Substitutions in a nanobody designed against a Caudoviricetes coil containing protein

Target, a coil containing protein from unclassified Caudoviricetes (possibly a single domain of it): MSKDYKITTNIPHFNLTRFSGGISKGVCLNITKYVSYYESHGLRLTYKEVLQLKESMINFLRNNKGSEEACYQLEKGFTLETKHVKTLITDLHIYLNDPIHK

Starting nanobody, numbered sequentially along the chain: QVKLQQSGGGLVQPGGSLRLSCAASESIGSGDTMGWYRQAPGNQRELVATIARDGSTNYADSVKGRFTISRDNAKNTVYLQMNNLEPGDTAVYYCNLQKWRSPRWYYQYWGQGTQVTVSS

Co-folded model of the target and the binder:
Amino acid sequence: MSKDYKITTNIPHFNLTRFSGGISKGVCLNITKYVSYYESHGLRLTYKEVLQLKESMINFLRNNKGSEEACYQLEKGFTLETKHVKTLITDLHIYLNDPIHK
Amino acid sequence: QVKLQQSGGGLVQPGGSLRLSCAASESIGSGDTMGWYRQAPGNQRELVATIARDGSTNYADSVKGRFTISRDNAKNTVYLQMNNLEPGDTAVYYCNLQKWRSPRWYYQYWGQGTQVTVSS
């Protein structure tokens, strides 16, 4: 697996891609948010870091009792609305169960 | 805020050559990477080539042996020499800069895009 592949997501302005190589020698997930046409912010996550992120987001939903007004912070200046946290959890679950990780 | 200014591109016959340029408004730091992506209508934006500050390069399989990425350190400019162009190379080409803030957190900047059309 030597190429980046986009993973479909319904989160506005977000792009999820997977690839192998680079800083991590295994398969990694890029989570990218477009700030403008010319600028985006991104996280590049190992499998273990994706697991940790999914768990953190589930805990966020639990601690906020499903409030749609709360926002989850992926990184400094890189946030998600609660409805999109729910969506991303689903996207990450699919990613984590992809046979490519075997 | 980094700005990327692209130049080059255009219409060329199959088998022809083009050279793209991209000048960054800031110098490339250690670990930062510049590169080229392309997007044809109806397709996702795909990686073409990257070059690190130290000159290390990486190419998509579809362009190896035909495209060469290079840089001019004095001008903070990256180039893409595209030889033996095929109709499948037709796309808008985008310059890209990735600047890393931590082992996993990065900012990404894009040029305005330039059209490359390979047609007789």
């Amino acid at each position: 697996m030597s190429k980046d592949y986009k993973i479909t997501t319904n989160i506005p302005h977000f792009n999820l891609t997977r690839f192998s190589g680079g800083i991590s020698k295994g398969v990694c997930l890029n989570i990218t948010k477009y700030v403008s046409y010319y600028e985006s912010h991104g996280l590049r996550l190992t499998y273990k870091e994706v697991l940790q992120l999914k768990e953190s987001m589930i805990n966020f939903l639990r601690n906020n009792k499903g409030s749609e007004e709360a926002c989850y912070q992926l990184e400094k200046g890189f946030t998600l609305e609660t409805k999109h946290v729910k969506t991303l959890i689903t996207d990450l679950h699919i990613y984590l169960n992809d046979p490519i990780h075997k | 805020q980094v700005k990327l200014q692209q130049s080059g591109g255009g219409l060329v016959q199959p088998g022809g050559s083009l050279r793209l340029s991209c000048a960054a408004s800031e110098s490339i730091g250690s670990g930062d990477t510049m590169g080229w992506y392309r997007q044809a209508p109806g397709n996702q934006r795909e990686l073409v080539a990257t070059i690190a500050r130290d000159g290390s390069t990486n190419y998509a399989d579809s362009v190896k042996g035909r495209f060469t990425i290079s840089r001019d350190n004095a001008k903070n400019t990256v180039y893409l020499q595209m030889n033996n162009l095929e109709p499948g190379d037709t796309a808008v080409y985008y310059c890209n800069l990735q600047k890393w803030r931590s082992p996993r957190w990065y900012y990404q900047y894009w040029g305005q895009g330039t059209q490359v059309t390979v047609s007789s």

All structures and outcomes here were predicted by computation, and none was checked in the lab.

1. S56R scored level with the starting design. Neither the serine nor the arginine at this CDR2 position kept up a contact with the target, so the added length and charge apparently had nothing to act on. The starting design remained the running best.

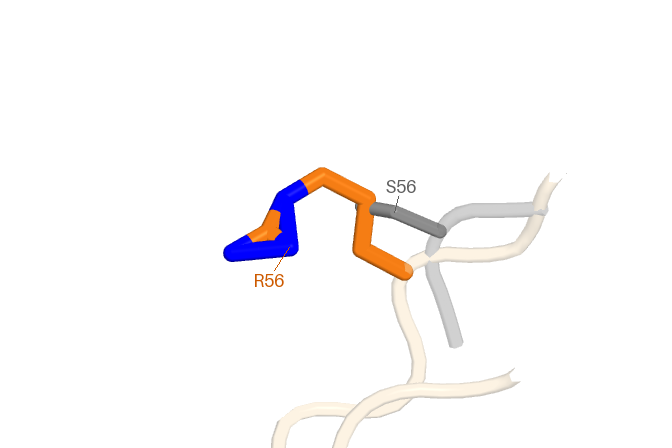
S56R, with no target residue near enough to draw; close-ups show the old side chain in gray, the new one in orange and target residues in blue. Only one of the repeated predictions is pictured each time, with dashes for its possible hydrogen bonds; the description keeps to bonds found in a majority of the models.

2. W105F scored above the starting design and became the running best. The CDR3 tryptophan had rested against the target's H41, G42, L43, E75 and F78, and phenylalanine reached the same residues. The contacts alone did not explain the gain, although the smaller ring may have fitted this patch more comfortably while still covering the hydrophobic L43 and F78.

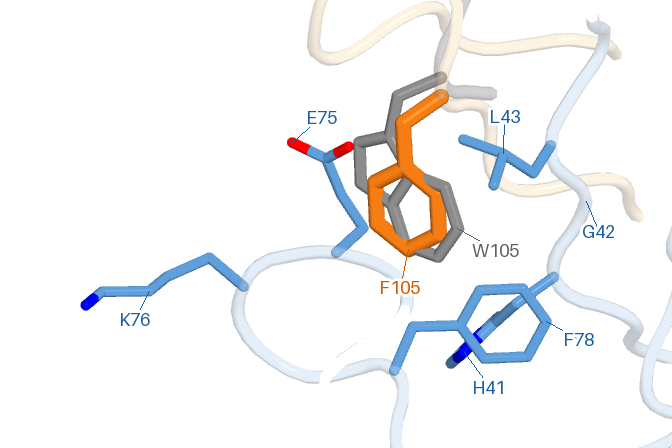
W105F among the target's H41, G42, L43, E75 and F78.

3. Q98D+W100Q, both in CDR3, scored about even with the running best and was not kept. Q98 had only grazed the target's R44, whereas aspartate formed a salt bridge with it and also touched I23. At position 100, a ring lying against R44 gave way to a hydrogen bond. Elsewhere, the binder's Q44, N58 and Y94 gained contacts, while its R104 lost a salt bridge to the target's E49. The gains and losses may have cancelled.

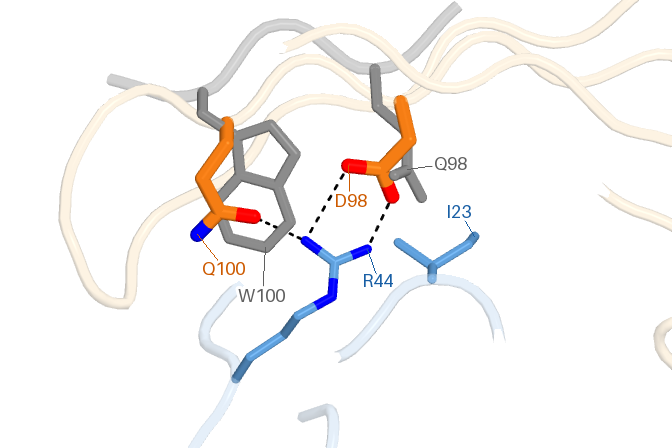
Q98D+W100Q beside the target's I23 and R44.

4. Q98S+S102Y scored far below the running best and was dropped. These CDR3 positions had made only faint contact with the target, Q98 with R44 and S102 with E75. The variant could not be placed on the target with any confidence, so there were no new contacts to interpret. A bulky ring at 102 might have disturbed the loop, but neither substitution was tested alone.

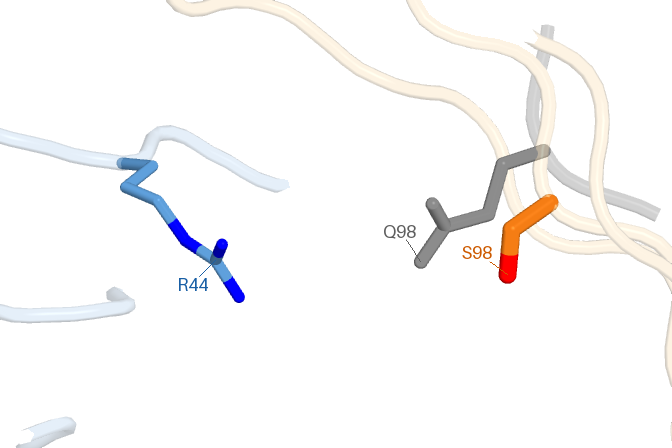
Q98S near the target's R44.

5. Y106R+Y109S scored below the running best and was set aside. In CDR3, arginine kept the backbone hydrogen bond from position 106 to the target's G42 but lost the tyrosine's packing against that residue. S109 gave up the contact with the target's E39 and only brushed Y38, though the binder's Y107 picked up E39. Glycine leaves a flat surface for a ring to cover, so losing the ring at 106 was one plausible cost.

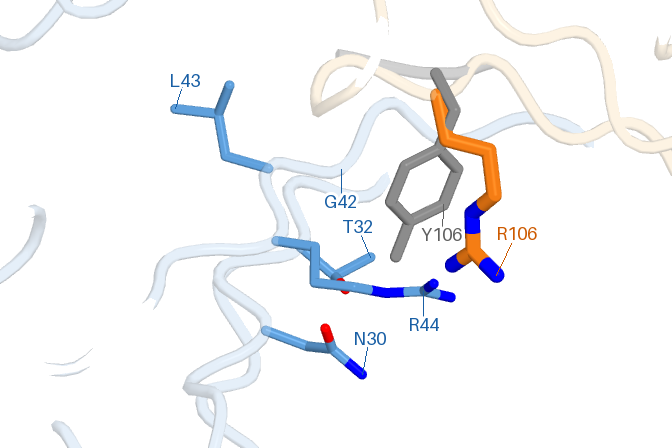
Y106R with the target's T32, G42, L43 and R44.

6. Y107T scored on a par with the running best, which stayed as it was. The CDR3 tyrosine had leaned on the target's H41, while threonine hydrogen-bonded to H41 and touched E39. This suggested that a small polar side chain could stand in for the ring here.

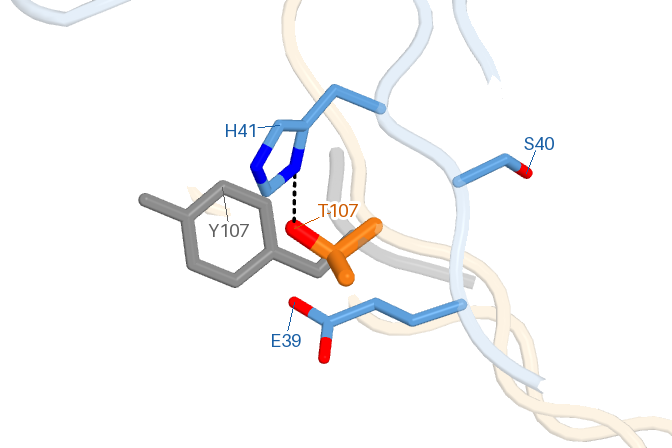
Y107T alongside the target's E39, S40 and H41.

7. Y107N+Y109I scored below the running best and was discarded. Asparagine replaced ring packing on the target's H41 with a hydrogen bond, much as threonine had, and isoleucine retained position 109's contact with the target's E39. The contacts gave no clear reason for the drop. A purely hydrophobic side chain may have suited the acidic neighbor poorly, but the two effects could not be separated.

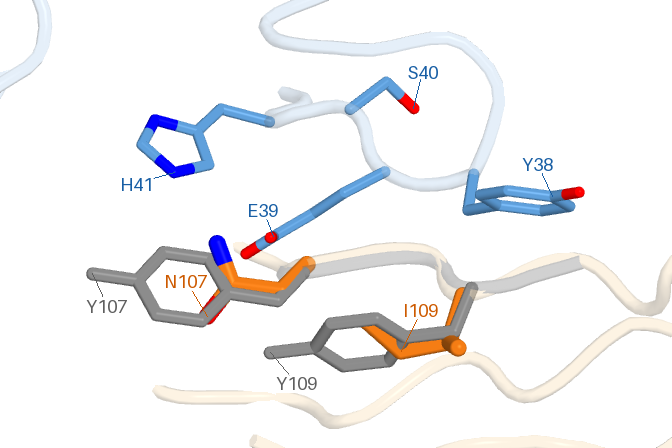
Y107N+Y109I with the target's Y38, E39, S40 and H41.

8. Q98E+Y106F scored above the running best, and both substitutions were carried forward. Glutamate turned a marginal contact with the target's R44 into a salt bridge. F106 kept the backbone bond to the target's G42 and extended its packing from G42 to T32, L43 and R44. The binder's L47 and N58 also reached the target's G21, and its Q44 met K6, although R104 lost its salt bridge to E49. Charge pairing and a better-seated ring could each have helped.

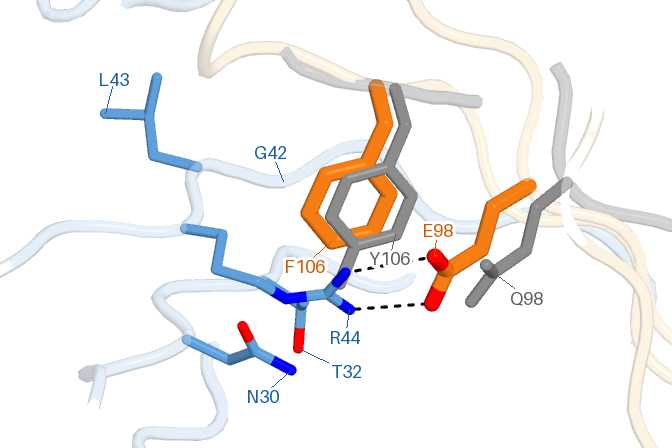
Q98E+Y106F with the target's T32, G42, L43 and R44.

9. F105W+F106Y scored far below the running best and was not adopted. It restored both original aromatics while keeping E98. W105 lacked the phenylalanine's contacts with the target's H41 and F78. Y106 hydrogen-bonded to the target's T32 and still lay against G42, L43 and R44, but the binder's L47 and N58 lost their hold on the target's G21 and G22. The pair of phenylalanines evidently mattered, and an acid at 98 did not make up for their loss.

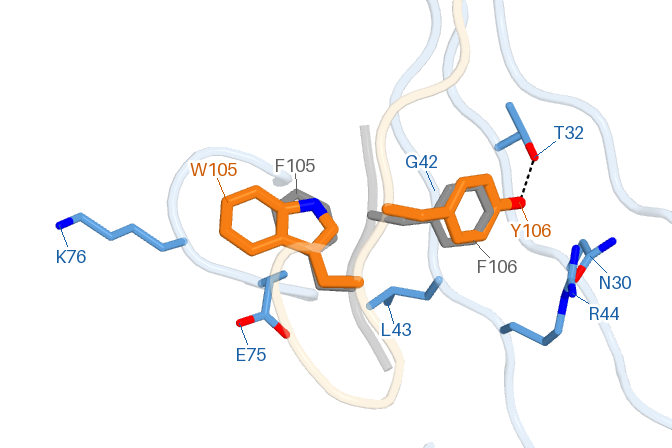
F105W+F106Y with the target's T32, G42, L43, R44 and E75.

10. A52T scored much the same as the running best and was left out. The CDR2 alanine had touched the target's I23, whereas threonine made no lasting contact, and the binder's L47 slipped off the target's G21. These peripheral contacts seemed to contribute little.

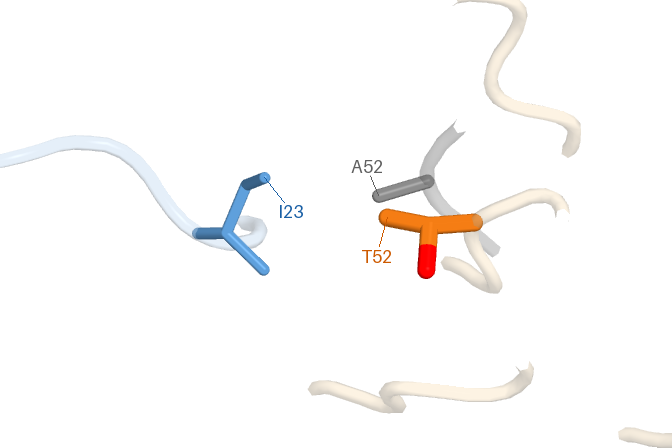
A52T near the target's I23.

11. S102I+F105W scored far below the running best, which was retained. Isoleucine lost the serine's slight contact with the target's E75 and found no other partner. W105 reached the target's H41, L43, E75 and F78 but missed G42. The binder's L47 and N58 let go of G21, and new contacts from its R104 to E49 and F106 to N30 did not compensate. The result agreed with a preference for phenylalanine at 105, though I102 may have shared the blame.

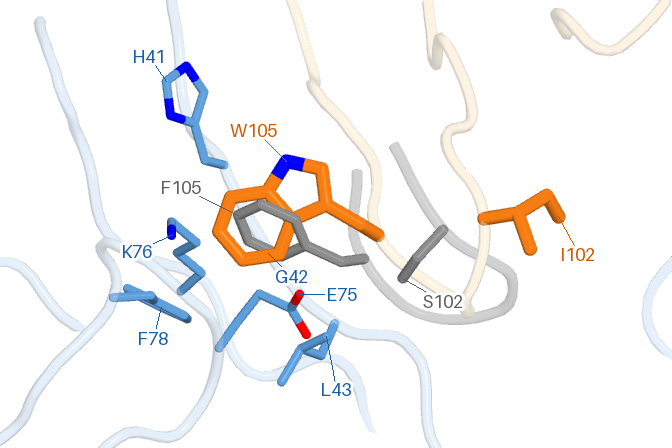
S102I+F105W with the target's H41, G42, L43, E75 and F78.

12. S102D+R104S scored below the running best and was dropped. Aspartate put a negative charge close to the target's E75. At CDR3 position 104, serine preserved the backbone hydrogen bond to the target's R44 but lost the arginine's packing against L43 and L45. The binder's N58 also stopped resting on G22. Repulsion and lost packing were both reasonable explanations.

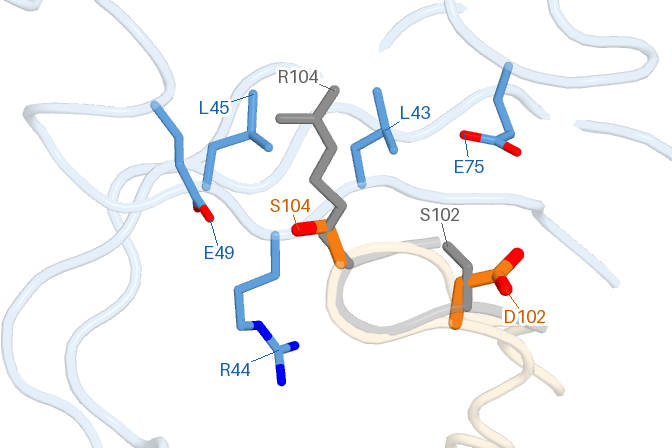
S102D+R104S with the target's L43, R44, L45 and E75.

13. G31I+S56R scored neither above nor below the running best and was not kept. Position 31, in CDR1, had no persistent target contact as either glycine or isoleucine. R56 settled against the target's I23, which serine had only skimmed, while the binder's N58 lost its packing with G22. An extra contact at this edge brought no net benefit.

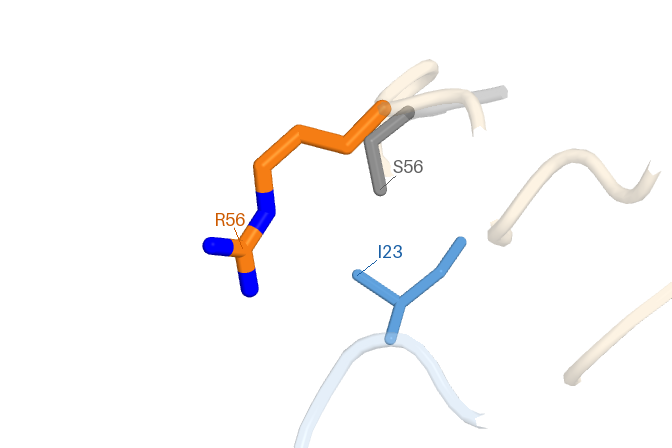
S56R beside the target's I23.

14. R101I scored about even with the running best, which again stood. Although it lay in CDR3, neither side chain engaged the target consistently, which probably explained why removing the charge mattered so little. The binder's N58 lost a hydrogen bond to the backbone of the target's G21 without evident cost.

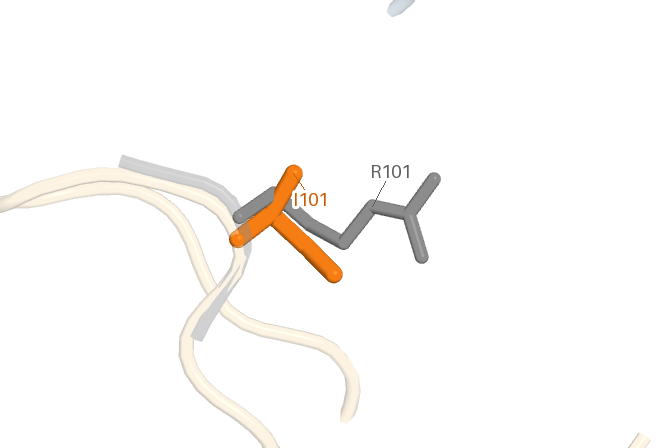
R101I, with no target residue close enough to be shown.

15. R104W scored level with the running best and was not carried forward. Tryptophan kept the backbone bond to the target's R44 and traded packing against L43 and L45 for a hydrogen bond to E75. A positive charge was therefore apparently unnecessary here, at least when another large side chain offered a replacement contact.

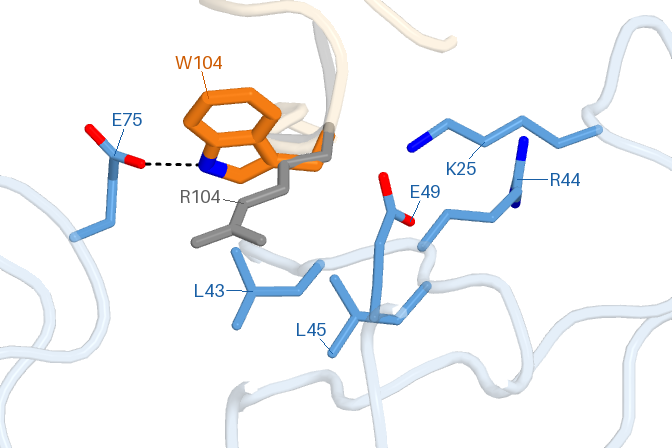
R104W among the target's L43, R44, L45, E49 and E75.

16. T50V+N58T, both in CDR2, scored much like the running best and was set aside. Valine made fuller contact with the target's I23 than threonine had, as suits a nonpolar pair. T58 touched the target's G21 but gave up the asparagine's hydrogen bonds to the backbone of G21 and G22. Better packing may have offset the lost polar contacts.

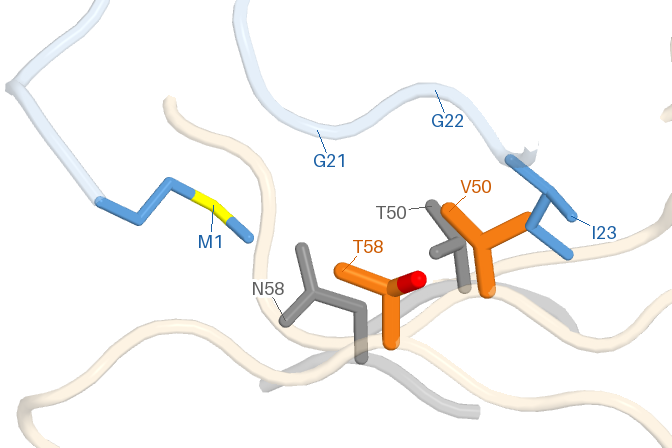
T50V+N58T with the target's G21, G22 and I23.

17. T50P+Y109D scored above the running best and took its place. Proline nestled against the target's G22 and I23, where threonine had only just reached I23. The binder's L47 and N58 lost contacts around G21 and G22, but its L47 and Y59 engaged the target's M1, and its Q1 reached E39. D109 exchanged packing against the target's E39 for a nearby like charge, which would ordinarily be unfavorable. The gain may thus have come from proline and the rearranged contacts, but neither substitution was isolated.

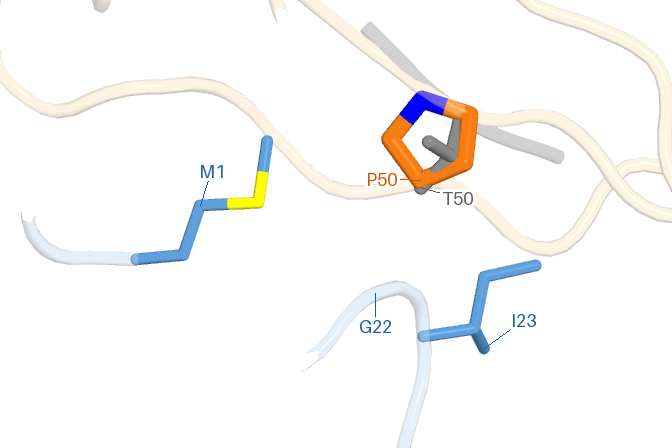
T50P with the target's M1, G22 and I23.

The best design overall carried T50P+Q98E+W105F+Y106F+Y109D. It scored far above the start and had a confidently predicted interface.

Final sequence: QVKLQQSGGGLVQPGGSLRLSCAASESIGSGDTMGWYRQAPGNQRELVAPIARDGSTNYADSVKGRFTISRDNAKNTVYLQMNNLEPGDTAVYYCNLEKWRSPRFFYQDWGQGTQVTVSS

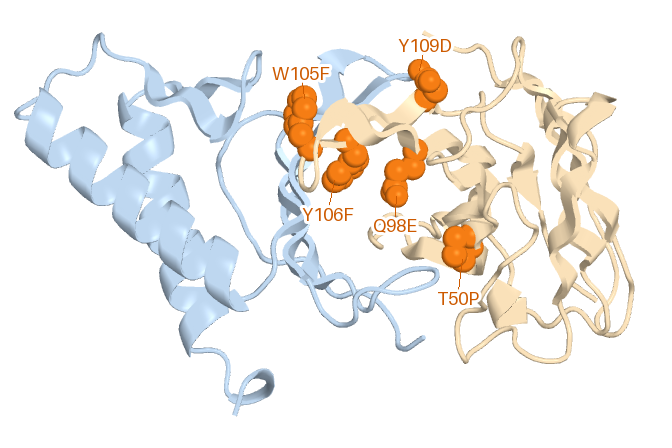
The final complex, with the target in pale blue, the binder in pale orange and the side chains that differ from the start as orange spheres.

For this target, the predictions favored a CDR3 running alongside the target's Y38 to L45, held by backbone hydrogen bonds from the binder's 104, 106, 108 and 110 to R44, G42, S40 and Y38, respectively. Phenylalanine at 105, covering the target's H41, G42, L43, E75 and F78, was the best-supported side chain choice. A second phenylalanine at 106 and a glutamate at 98, paired with the target's R44, helped as a combination. Position 104 accommodated arginine or tryptophan, and 107 tyrosine or threonine. Q108 and the framework W110 also contacted the target through their side chains, but were never varied.

A second patch placed the binder's P50 against the target's G22 and I23, with L47, Y59 and D61 meeting M1 and E46 pairing with K3. Proline was favored at 50 only in company with D109, whose own value stayed uncertain. Substitutions at 31, 52, 56 and 101 made little difference.

The predictions argued most clearly against tryptophan at 105. More tentatively, since the evidence came from paired substitutions, they disfavored losing the ring at 106, shrinking 104 to serine, and putting a bulky or acidic side chain at 102, near the target's E75.